Tuning a minibinder against sigma-24

The starting design is a 63-residue minibinder, two helices joined by a loop, set against RNA polymerase subunit sigma-24 from Planococcaceae. Its second helix lays a row of mostly hydrophobic side chains across the target's helices, while its first adds further packing and several salt bridges. All structures and effects here come from computer prediction, not measurement, and real binding may differ.

Target sequence: MQFELIAEAYQPMISSILRKTSIYRDHELFRQAALIALWKAWGNYEESKGSFAGYAYRSMYGAVLDELKKSSKDVPMQDDFFANASIDVQTHKFQELIIELPPLLQEILLLSYYEGYTAEEISERIGLSVPGVKKRKKSALIKLREFYKSDSE

Starting binder: SDEEEYEELMAELEEIEAESTEIFLAIKNSPSITATTKKLARQLTALVLLYLIAMDEIEELAQ

On the binder's first helix, Phe24 rests against the target's Ile6, Trp42, Tyr45 and Phe52, and glutamates pair with the target's Arg145 and Lys138. Each mutant below is compared with the parent sequence, the best design up to that point.

The first mutant, I53L in the binder's second helix, increases predicted affinity. Ile53 packs against the target's Leu109, Tyr113 and Leu141, whereas leucine keeps Leu141 and meets Lys138. The salt bridge from binder Glu15 to target Arg145 drops out. These contacts don't explain the gain, though leucine generally suits a helix better than isoleucine does. I53L joins the parent sequence.

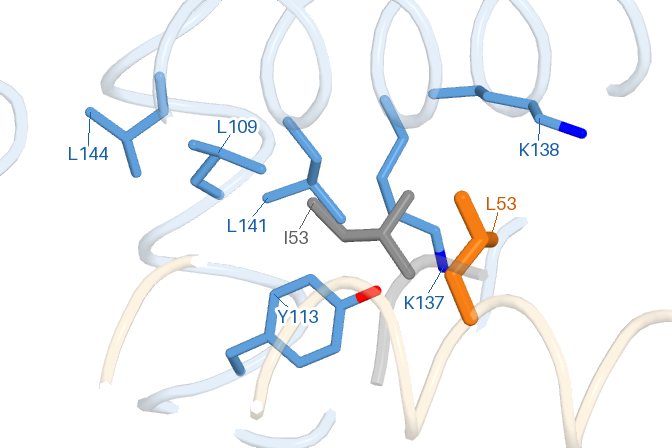
I53L near target Leu109, Tyr113, Lys138 and Leu141, with the old side chain gray, the new one orange and the target's residues blue. Throughout, dashed lines are the polar contacts of just the one model drawn; some don't hold up in repeat predictions, and the text doesn't count them.

With I33L+L50D, predicted affinity decreases. In the binder's loop, residue 33 keeps target Leu5 and trades Met1 for Gln2. In the second helix, Leu50 packs on target Leu141 and Arg145, while aspartate offers only a salt bridge to the arginine. Putting a charge into a hydrophobic contact is the likelier cost, but neither substitution is tested alone.

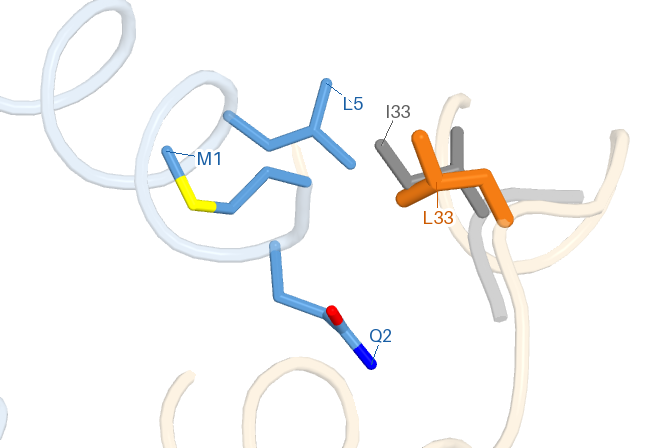
I33L beside the target's Met1, Gln2 and Leu5.

L50M+L53I leaves predicted affinity about the same. Methionine keeps Leu50's partners and adds target Leu144. The restored Ile53 touches target Leu109, Tyr113, Lys137 and Leu141, and binder Glu57 loses its salt bridge to target Lys138. Since isoleucine fared worse than leucine earlier, methionine may be compensating, but the parent sequence stays as it is.

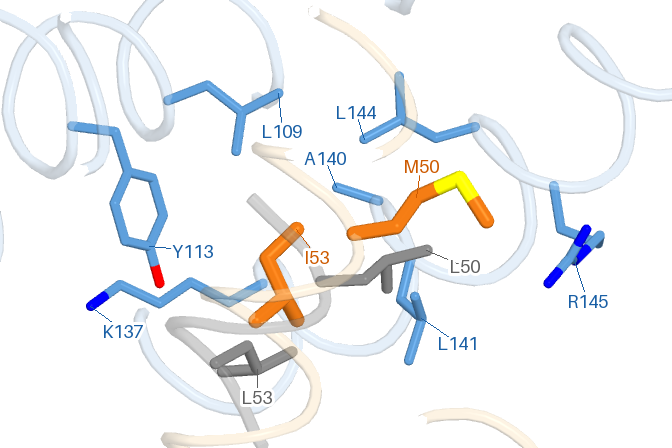
L50M and L53I among target Leu109, Tyr113, Leu141, Leu144 and Arg145.

Predicted affinity decreases sharply with L52G. Leu52, in the second helix, nestles among the target's Pro12, Met13, Ser16 and Tyr113, and glycine holds none of them. Binder Thr21 also loses target Tyr45, and binder Leu53 loses target Leu141. The substitution probably both leaves a cavity and loosens the helix.

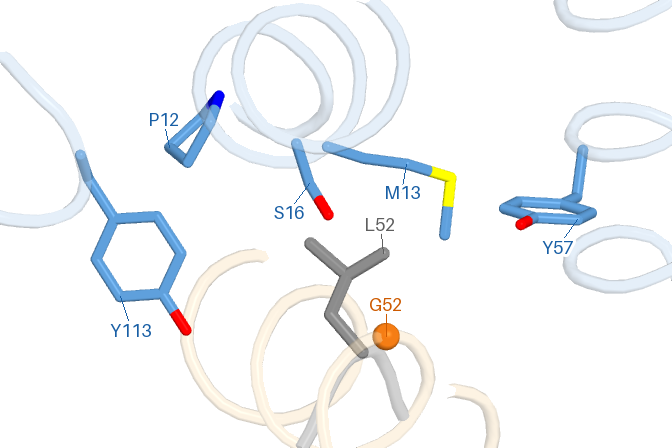
L52G with the target's Pro12, Met13, Ser16 and Tyr113.

E60D, near the end of the second helix, makes little difference to predicted affinity. The shorter acid still forms a salt bridge with target Lys134 and now packs against it, so either length appears to serve. Elsewhere, binder Glu15 regains target Arg145 and binder Leu53 touches target Lys137, shifts that recur in unrelated mutants. Glu60 stays.

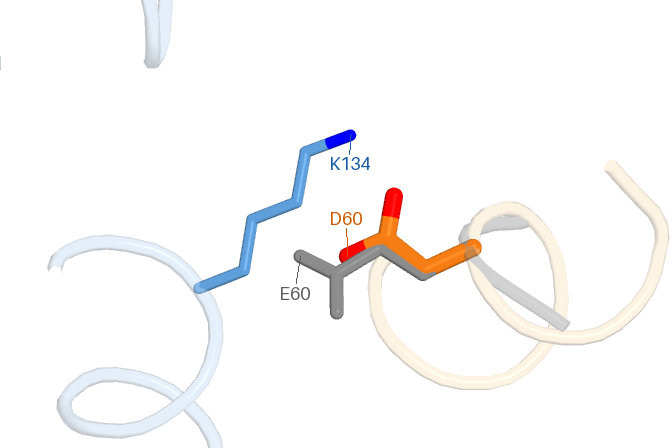
E60D next to target Lys134, with the old binder laid onto the new pose.

For R42K, predicted affinity holds steady. Arg42, in the second helix, leans on target Leu97 and Tyr148, while lysine finds no lasting partner. The arginine's packing seems to contribute little.

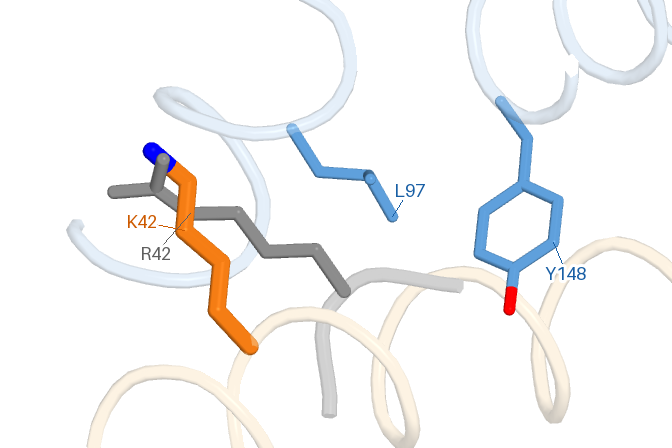
R42K alongside target Leu97 and Tyr148.

E19L, in the first helix, decreases predicted affinity. Glu19 forms a salt bridge with target Arg145, but leucine cannot pair with that charge and settles against nothing else on the target. This suggests that the position is better served by an acid than by hydrophobic bulk.

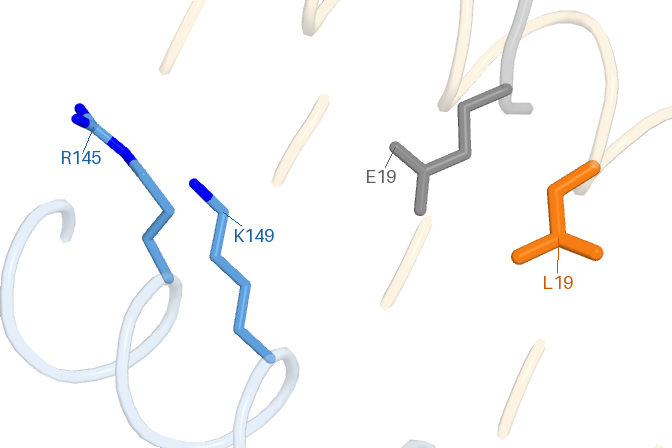
E19L near the target's Arg145 and Lys149.

Predicted affinity also decreases for E19T+L50V. Threonine likewise gives up the bridge to target Arg145. Val50 keeps target Leu141 and Arg145 and adds Leu144 and Tyr148, while binder Glu17 loses its hydrogen bond to target Ser51 and binder Tyr51 loses target Ala53. Removing Glu19 could account for the drop, as in the previous mutant, though valine's share is unknown.

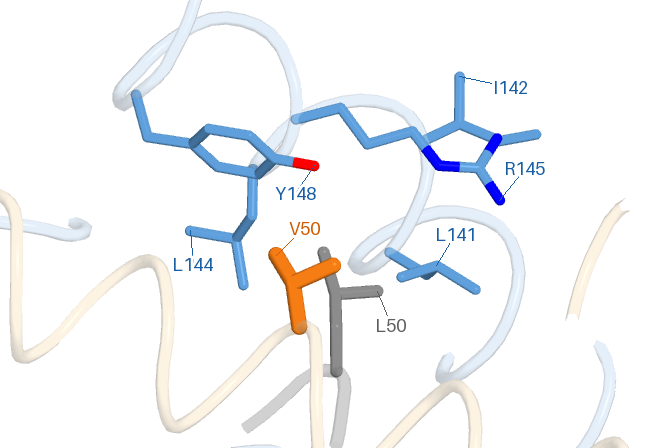
L50V facing target Leu141, Leu144, Arg145 and Tyr148.

The E17Y mutant shows a decrease in predicted affinity. Glu17, in the first helix, hydrogen-bonds to Ser51 in a target loop. Tyrosine packs against Ser51 and Ala53 without making that bond, and binder Tyr51 loses its own contact with Ala53. The ring may be crowding its neighbor as well as sacrificing a polar contact.

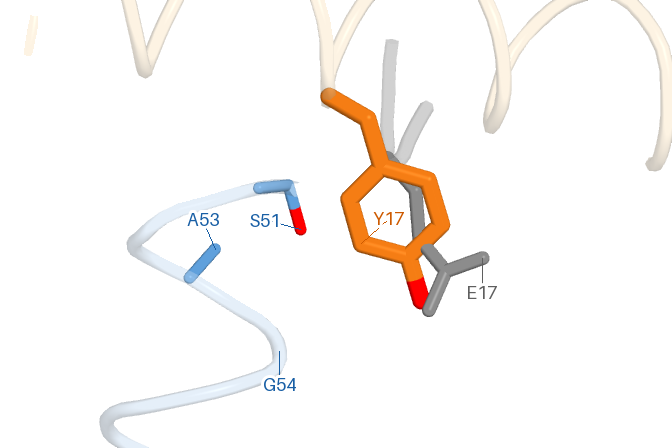
E17Y by the target's Ser51, Ala53 and Gly54.

R42Y+Y51F has no real effect on predicted affinity. Tyr42 keeps target Leu97 but not Tyr148. In the same helix, Phe51 packs on target Met13 and Ala53 just as tyrosine does, so the hydroxyl looks dispensable. Neither substitution is kept.

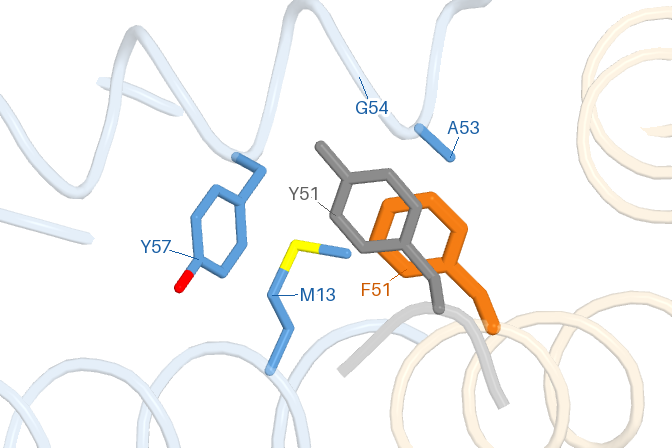
Y51F against target Met13, Ala53 and Tyr57.

With A46I+L49I, both in the second helix, predicted affinity increases. Ala46 touches target Leu144 and Arg145, whereas the larger isoleucine reaches Leu97, Leu144, Phe147 and Tyr148. Residue 49 keeps target Pro12, Phe94 and Tyr113 and swaps Leu141 for Leu144. Binder Thr45 also gains target Phe94. Fuller packing of this hydrophobic patch is a plausible cause, although the two substitutions cannot be credited separately. Both enter the parent sequence.

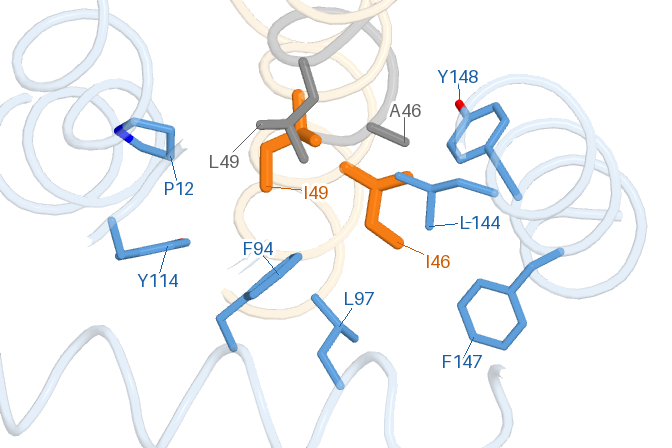
A46I and L49I among target Pro12, Phe94, Leu97, Leu144, Phe147 and Tyr148.

T37V+L50W leaves predicted affinity roughly level. Residue 37, early in the second helix, only grazes target Leu5 in either form. Tryptophan keeps target Arg145 and exchanges Leu144 for Tyr148. Binder Glu15 and Glu19 lose their bridges to Arg145, and binder Glu17 its bond to target Ser51. The big ring may make up for these losses, but it brings no net gain.

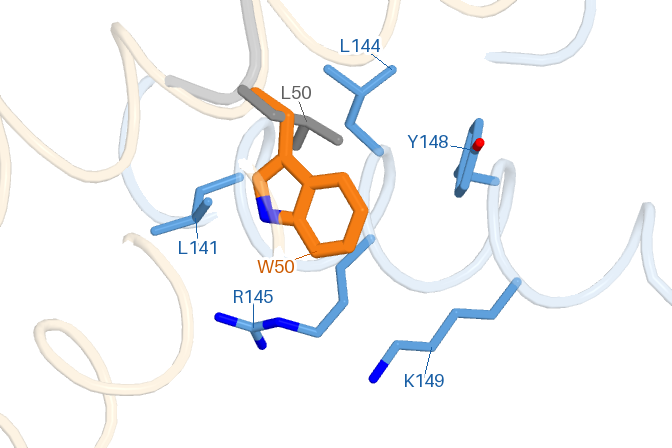
L50W near target Leu144, Arg145 and Tyr148.

Predicted affinity scarcely moves with Y51V. Tyrosine packs on target Met13 and Ala53, which the smaller valine only brushes, and binder Ile16 picks up target Arg145. An aromatic ring appears optional here, in contrast to the leucine next door at position 52.

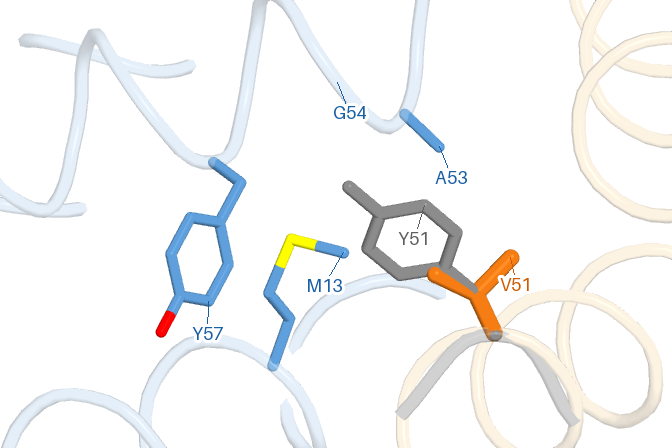
Y51V beside the target's Met13 and Ala53.

A41R is about neutral for predicted affinity. Ala41, in the second helix, touches target Leu5. Arginine keeps that contact, adds Ala9 and forms a salt bridge with Glu8, but it also comes close to the target's Lys93. Attraction and repulsion may cancel, and alanine stays.

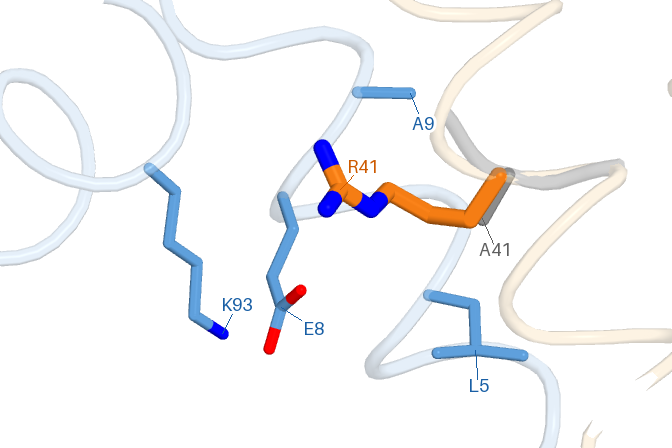
A41R with target Leu5, Glu8, Ala9 and Lys93.

A54N produces no clear change in predicted affinity. Alanine at this second-helix position hardly reaches target Leu141, while asparagine packs against it. Binder Leu50 gains target Tyr148, but binder Leu53 loses target Ala140, and binder Glu15 and Glu19 let go of target Arg145. The Glu19 bridge can evidently lapse without a net penalty, so it may not be the whole reason that residue matters.

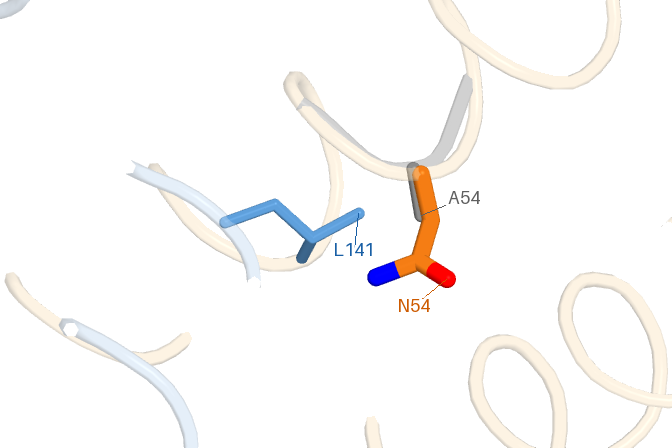
A54N next to target Leu141.

With E57Q, predicted affinity is essentially unchanged. Glu57, late in the second helix, packs on target Lys138 and pairs with its charge. Glutamine loses the salt bridge but keeps the packing and adds target Leu141, suggesting that the charge is not essential.

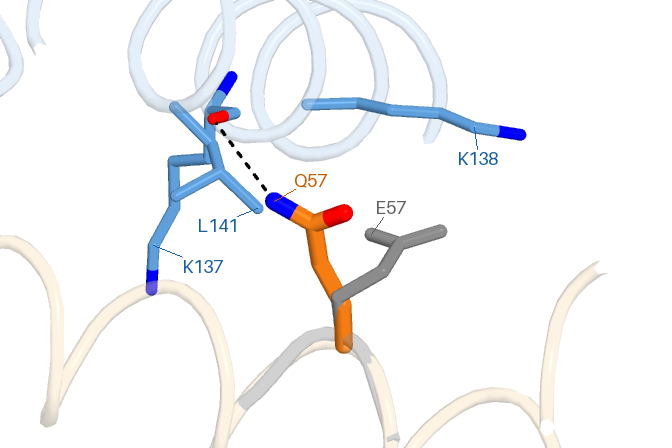
E57Q near target Lys137, Lys138 and Leu141.

The charge reversal E15K also leaves predicted affinity about where it was. Glu15, in the first helix, bridges to target Arg145, and lysine makes only glancing contact with it. That bridge has come and gone across the mutants, which fits a minor role.

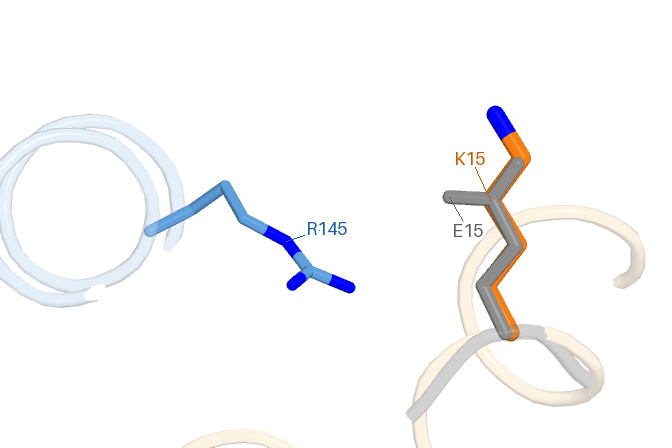
E15K by the target's Arg145.

V48W+A54W brings a large decrease in predicted affinity. Val48, in the second helix, sits against target Tyr10 and Met13, and tryptophan keeps both and adds Ala53. Trp54 makes no stable contact, losing even alanine's light touch on target Leu141. Binder Lys39 and Gln43 gain hydrogen bonds to the target's backbone at Asp151 and Tyr148, while binder Glu5, Glu15 and Glu17 lose their polar links to target Lys138, Arg145 and Ser51. Such scattered changes suggest that the added bulk shifts the binder, though either tryptophan could be responsible.

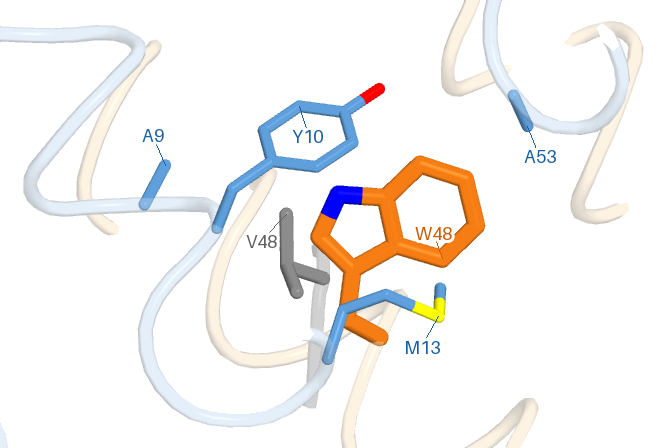
V48W against target Ala9, Tyr10, Met13 and Ala53.

R42K, now in the parent sequence containing Ile46 and Ile49, again has little effect on predicted affinity. Arginine and lysine both pack on target Leu97, and binder Thr45 gains a contact with it too. The position seems tolerant in either background, and arginine stays.

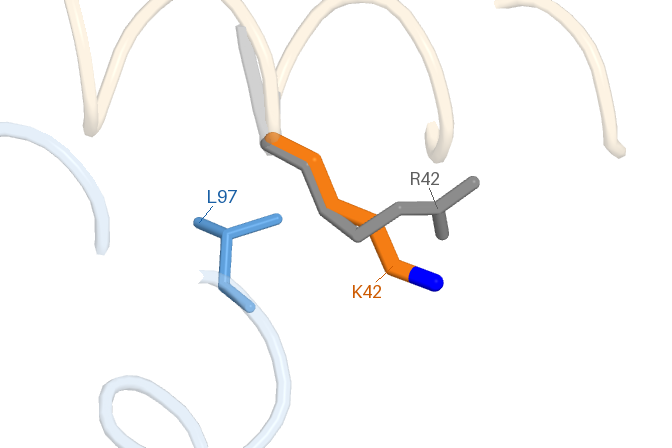
R42K beside target Leu97.

The best design overall is therefore A46I+L49I+I53L, with predicted affinity far above that of the starting design and a confidently modelled interface.

Final binder: SDEEEYEELMAELEEIEAESTEIFLAIKNSPSITATTKKLARQLTILVILYLLAMDEIEELAQ

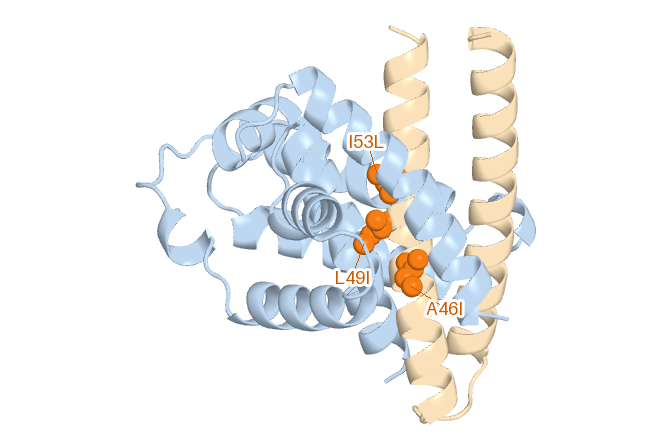
The whole final complex, with the target pale blue, the binder pale orange and the side chains that differ from the start as orange spheres.

The predictions favor a closely fitted aliphatic face on the binder's second helix. That means leucine at 52 against target Pro12, Met13, Ser16 and Tyr113, leucine at 53 beside target Leu141, and isoleucines at 46 and 49, taken as a pair, over target Phe94, Leu97, Leu144 and Phe147. Position 50 appears to accept hydrophobic side chains of several sizes. Binder Phe24 and the bridges from binder Asp56 and Glu59 to target Lys20 are present in both the starting and final designs, but go untested.

On the first helix, the predictions favor glutamate at 17, by target Ser51, and at 19, by target Arg145. Binder positions 15, 41, 42, 51, 54, 57 and 60 each tolerate at least one alternative, without benefit. The changes to avoid are glycine at 52, tryptophans at 48 and 54 together, tyrosine at 17, loss of the acid at 19 and, less certainly, aspartate at 50.